Reading a nanobody interface with a PepSY domain

The target is a PepSY domain-containing protein from Psychrobacillus lasiicapitis.

Target sequence: MIHVRRGGLFSLVNPMQMQRITIEQAMQVARRQVPGQVIHVDLDMENGLLVYEVFISTAEGRVYQVDVNAKTGVIVDIDQESSAFFNK

Starting nanobody: QVQLQESGGGLVQAGGSLRLSCAVSGIFVSEAKLYWYRQAPGKQRELVAIILSGDFTWYADSAKGRFTISRDNTKNTVYLQMDNLKPEDTAVYYCNAKLGKTSYWGQGTQVTVSS

Residues are numbered sequentially along each chain, without an antibody numbering scheme. The structures and binding effects here may be plausible, but all are computed and none measured.

The nanobody lies across the target's strands. From CDR2, L52, F56 and W58 cover a patch formed by target I39, H40, F55, S57 and V63, while S53 hydrogen bonds to target D42. Three lysines meet acidic target residues: K33 in CDR1 pairs with E53, and in CDR3 K98 pairs with D79 and K101 with D67 and D77. Framework R45 rests against target F85 and F86.

Every mutation is in the nanobody, and each variant is made from and compared with the working design, the best so far.

1. Would you rate W58Y as positive, negative or null for affinity? Null, the prediction suggests. In CDR2, tryptophan lies against target I39, S57 and V63. Tyrosine gives up S57, and the nanobody's S53 loses its bond to target D42, but the new ring still covers both hydrophobic residues, which may be enough. W58 stays.

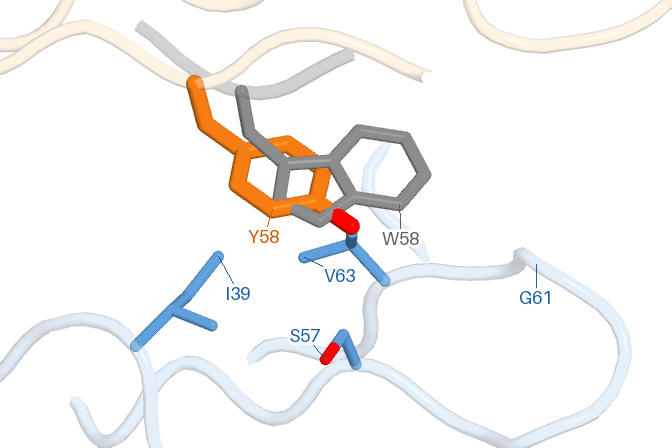
W58Y beside target I39, S57, G61 and V63, with the old side chain gray, the new one orange and target residues blue. Here and below, any dashes link polar atoms that lie close in one sampled model; only those that persist from model to model count as bonds in the text.

2. Does F28L improve complementarity at the interface? No, predicted binding is unchanged. Neither phenylalanine nor leucine makes lasting contact with the target from this CDR1 position, so there is probably little to gain or lose. F28 stays.

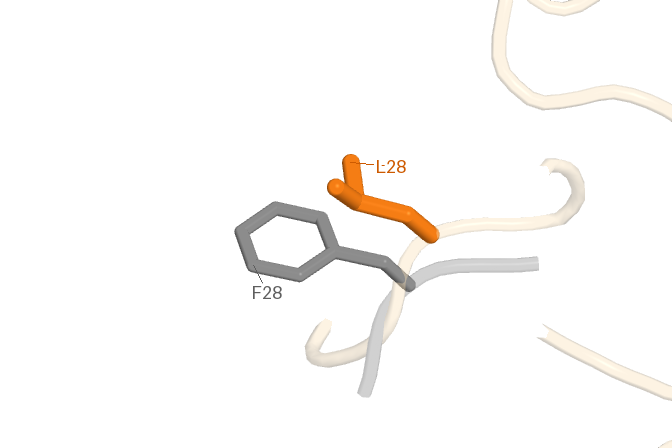
F28L, with no target residue near enough to draw.

3. Does the S53D variant hold the target more tightly? Seemingly not; its modelled grip stays similar. The CDR2 serine's hydrogen bond to target D42 gives way to two negative charges side by side. That would normally be unfavorable, so this spot appears forgiving. Serine is kept.

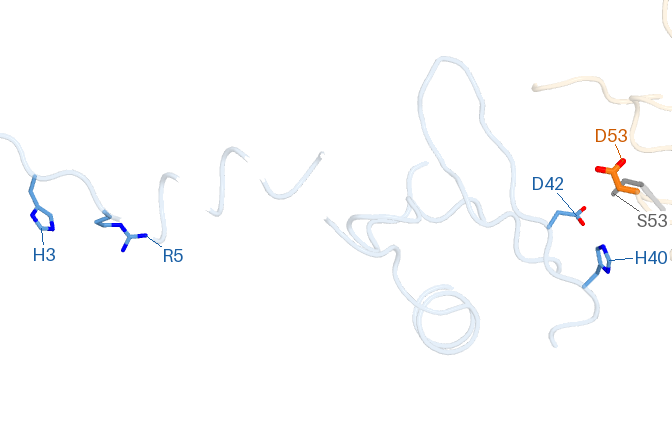
S53D near target H3, R5, H40 and D42.

4. Can you tell whether binding gets worse or better with F56G? Far worse, by prediction. The CDR2 phenylalanine rests on target I39 and H40, whereas the variant has no reliable docked position. Glycine removes the side chain and loosens the backbone, and either could contribute. The mutation is dropped.

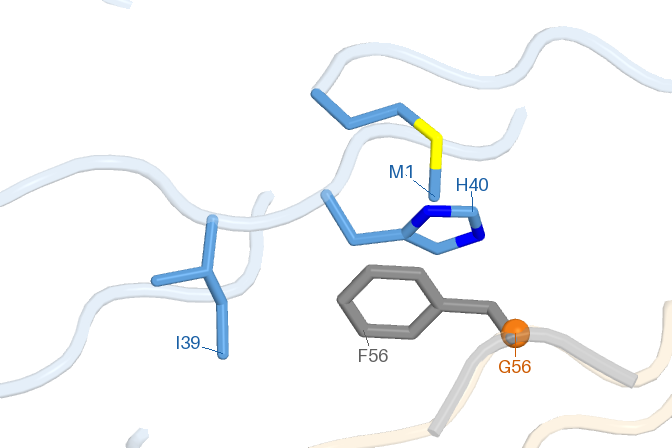
F56G laid onto the earlier design's pose, by target M1, I39 and H40.

5. Is K98Y positive, negative or null for affinity? Strongly negative, as computed. This CDR3 lysine lies against target D79 and forms a salt bridge with it. With tyrosine, the nanobody cannot be placed with any certainty. A bulky neutral ring seems a poor substitute for a flexible positive side chain here, and K98 remains.

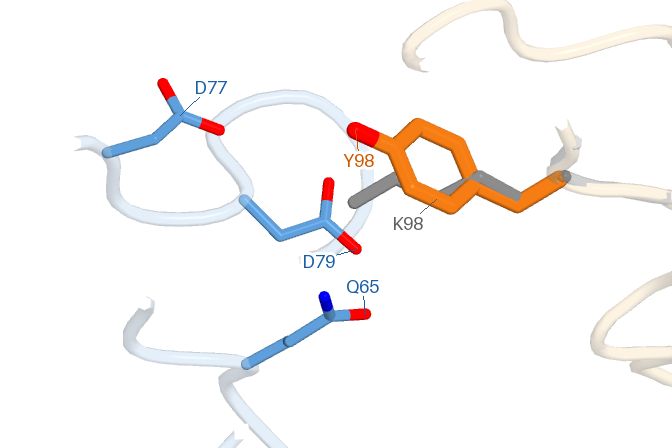
K98Y laid onto the earlier design's pose, by target Q65, D77 and D79.

6. Does S53Q make for a better fit with the target? No, predicted binding is about the same. Glutamine loses the serine's hydrogen bond to target D42 and finds no stable partner of its own, again suggesting that the bond is dispensable. The working design keeps serine.

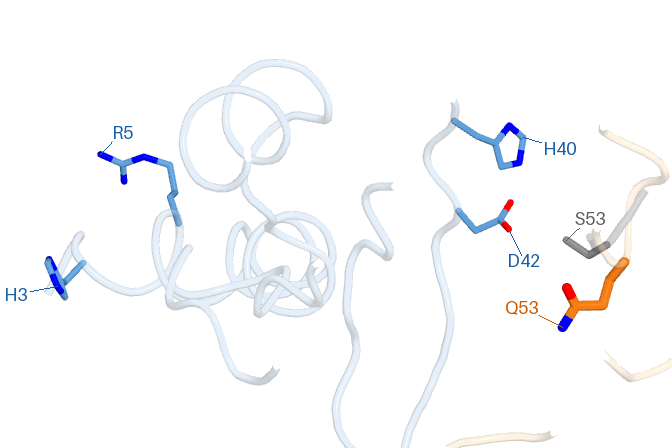
S53Q near target H3, R5, H40 and D42.

7. Does the F56P variant grip more firmly? Seemingly not; its predicted hold is much weaker. Phenylalanine's contact with target I39 and H40 gives way to an uncertain binding arrangement. Proline has little reach and restricts the backbone, which may distort CDR2. It is set aside.

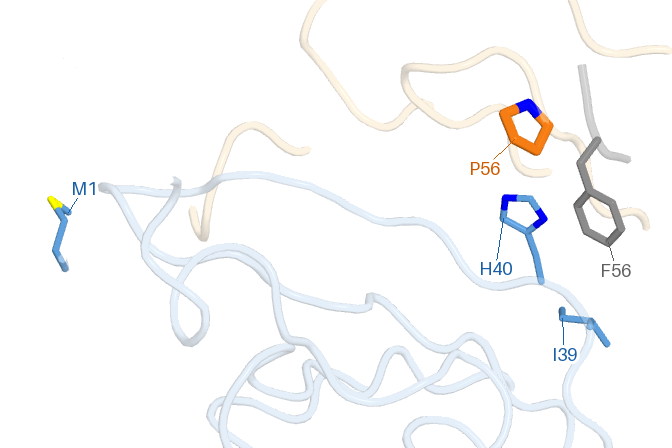
F56P by target M1, I39 and H40.

8. Is binding worse or better with L52I? Worse, in the prediction. Both side chains reach from CDR2 to target H40 and F55, so the contacts alone do not explain the loss. Isoleucine branches nearer the backbone and may fit the same space less comfortably. Leucine stays.

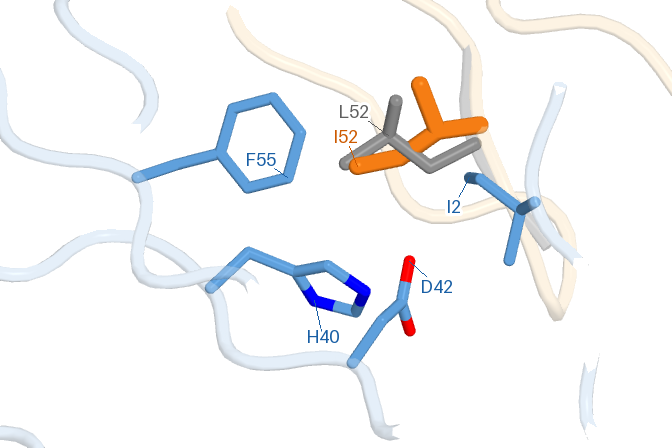
L52I among target I2, H40, D42 and F55.

9. How would you rate F56L for affinity? Strongly negative, the prediction says. Where phenylalanine sits on target I39 and H40, leucine leaves the complex without a dependable arrangement. Being hydrophobic and fairly large is apparently not sufficient here, and the variant is discarded.

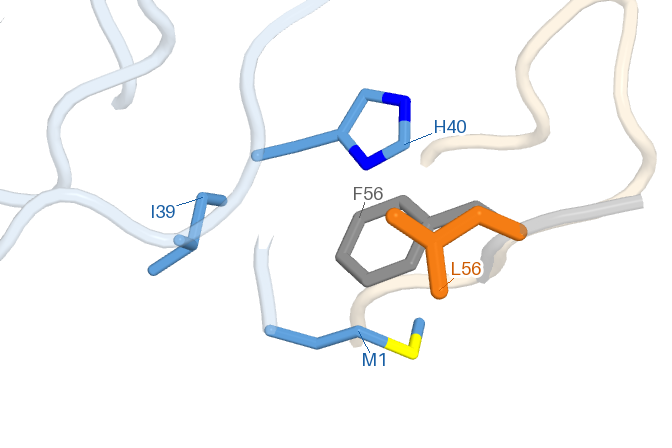
F56L laid onto the earlier design's pose, by target M1, I39 and H40.

10. Does F56W improve complementarity? No, predicted binding worsens. Tryptophan reaches target I39 and H40 just as phenylalanine does, so no missing contact accounts for the result. The larger ring may simply be harder to accommodate. It is not adopted.

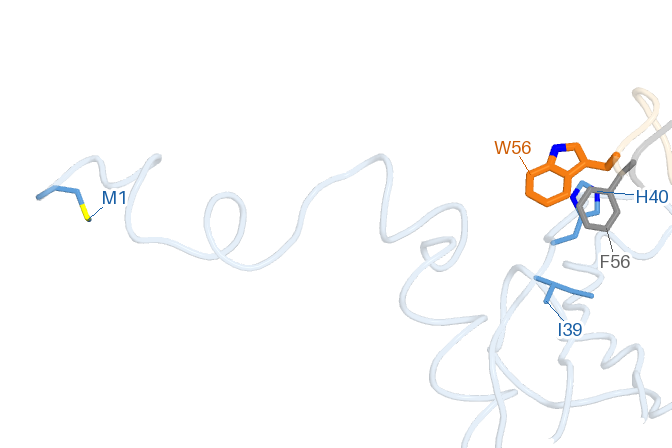
F56W by target M1, I39 and H40.

11. Does the L52A variant hold on more tightly? Seemingly not; its modelled grip loosens greatly. Alanine is probably too short to bridge target H40 and F55 as leucine does, and no convincing docked structure emerges. Taken with L52I, this suggests that both size and shape matter, so L52 remains.

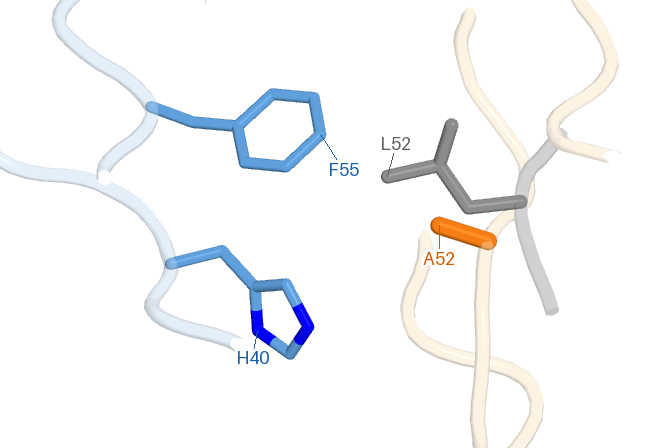
L52A facing target H40 and F55.

12. Does binding get worse or better with K98N? Worse, as modelled. Short, neutral asparagine loses the salt bridge to target D79 and makes no lasting contact instead. The nanobody shifts, parting its R45 from target F85 and breaking the bond from its S53 to target D42. Both replacements point to a need for lysine's charge and reach, and K98 stays.

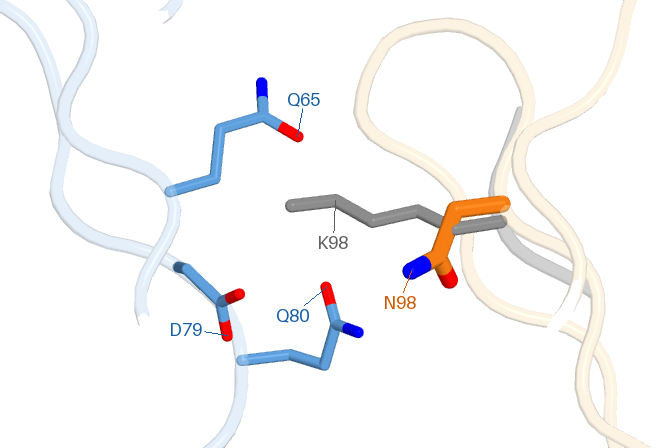
K98N near target Q65, D79 and Q80.

13. Would you call K101Y positive, negative or null for affinity? Null, by prediction. This CDR3 lysine forms salt bridges with target D67 and D77. Tyrosine instead lies against both, along with target E46 and N47, and hydrogen bonds to D67. The nanobody shifts and loses the same R45 and S53 contacts as with K98N, but the ring's broader contact may compensate. Lysine is retained.

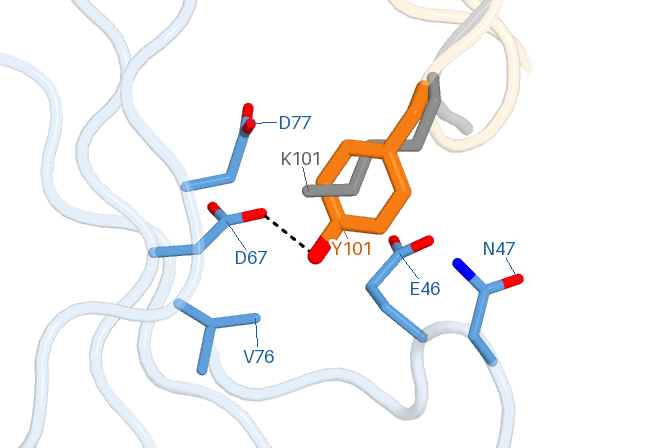
K101Y among target E46, N47, D67, V76 and D77.

14. Does Y35L improve the fit at the interface? No, computed binding worsens. This CDR1 tyrosine only grazes target F55, leucine only grazes target E81, and the nanobody's S53 loses its bond to target D42. Since that bond seems dispensable, the contacts explain little; the ring may support neighboring side chains. Y35 stays.

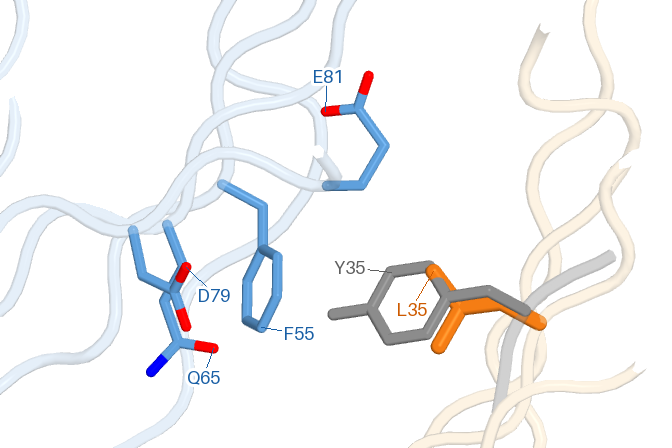
Y35L near target F55, Q65, D79 and E81.

15. Does the S53G variant cling more tightly? Seemingly not; its predicted grip is similar. Glycine gives up the hydrogen bond to target D42 and just brushes target H40, while the nanobody's K101 gains a salt bridge to target E46. This position appears to ask little of its side chain, and serine remains.

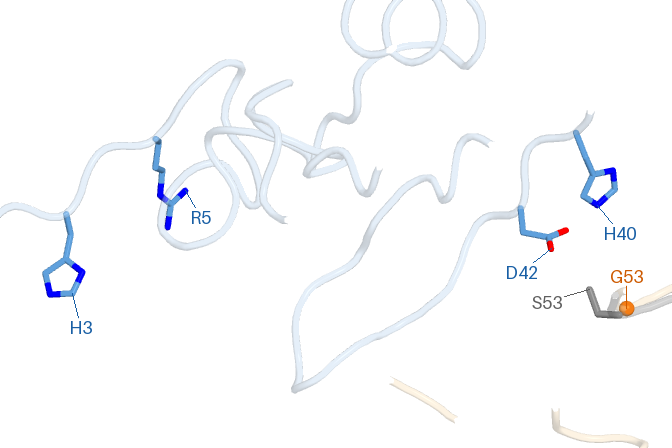
S53G near target H3, R5, H40 and D42.

16. Can you tell whether F56I makes binding worse or better? Better, according to the prediction. Isoleucine keeps phenylalanine's contact with target H40 but not with I39. Elsewhere, the nanobody's L47 gains target E81 and S82 and its W58 hydrogen bonds to target S57, though its R45 leaves target F85. Since leucine fares so badly here, shape is the likely difference: branching next to the backbone may steady CDR2 and let its neighbors settle. F56I joins the working design.

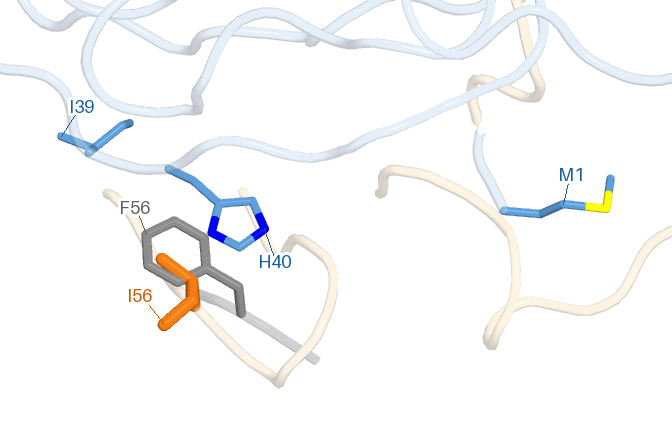
F56I by target M1, I39 and H40.

17. Is S103R positive, negative or null for affinity? Positive, as computed. In the working design this CDR3 serine only skims target K88. Arginine forms a salt bridge with target E81 and lies against target A84, and the nanobody's S53 gains a backbone hydrogen bond with target H40. A long positive side chain plausibly suits this acidic stretch. S103R is carried forward alongside F56I.

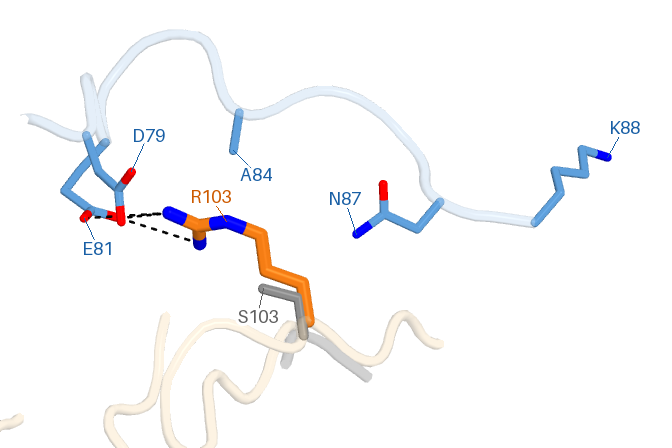
S103R near target D79, E81, A84, N87 and K88.

18. Does W58F improve complementarity with the target? No, predicted binding is far worse. Tryptophan now covers target I39 and V63 and hydrogen bonds to target S57. The nanobody moves, putting phenylalanine against target V34, Y64 and I78, while its L47 loses target E81 and its S53 loses the backbone bond with target H40. Phenylalanine lacks the polar group that tryptophan and tyrosine both offer, which may matter, although tyrosine was tried in a different background. W58 stays.

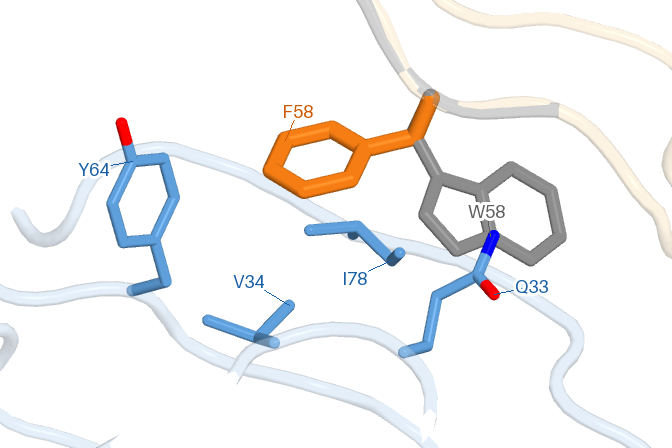
W58F with the old binder laid onto the new pose, by target Q33, V34, Y64 and I78.

The best design overall carries F56I/S103R. It is predicted to bind far better than the start, and its interface is modelled with confidence.

Final nanobody: QVQLQESGGGLVQAGGSLRLSCAVSGIFVSEAKLYWYRQAPGKQRELVAIILSGDITWYADSAKGRFTISRDNTKNTVYLQMDNLKPEDTAVYYCNAKLGKTRYWGQGTQVTVSS

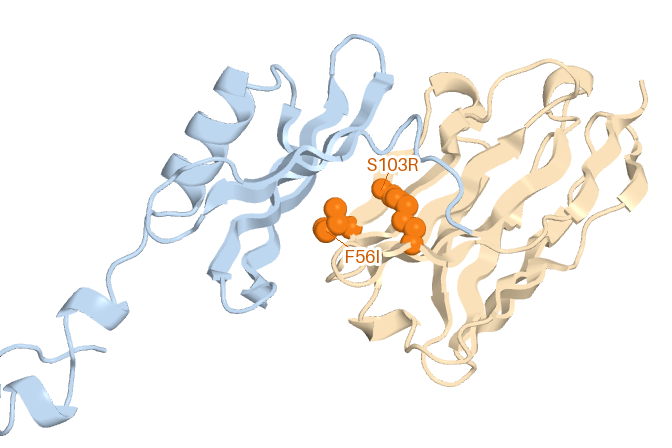
The whole final complex, with the target pale blue, the nanobody pale orange and the side chains changed by F56I/S103R as orange spheres.

What does this target want from a binder? The predictions favor closely fitted hydrophobic side chains over target I39, H40, F55 and V63. In the nanobody, that means leucine at 52, isoleucine at 56 and tryptophan at 58, whose ring can also donate a hydrogen bond. Tyrosine is preferred to leucine at 35, and in the final model it hydrogen bonds to target E81.

They also favor long positive side chains facing the acidic stretch: lysine at 98 for target D79 and E81, and arginine at 103 for E81. Nanobody K33 pairs with target E53, and framework R45 and W105 rest on target F86, though these positions are untested. Nanobody positions 28, 53 and 101 tolerate the replacements tried, without predicted gain.

The predictions advise against neutralizing K98, shrinking or reshaping L52, phenylalanine at 58, and glycine, proline, leucine or tryptophan at 56. Above all, avoid treating similar side chains as interchangeable, since leucine and isoleucine are favored in opposite order at 52 and 56.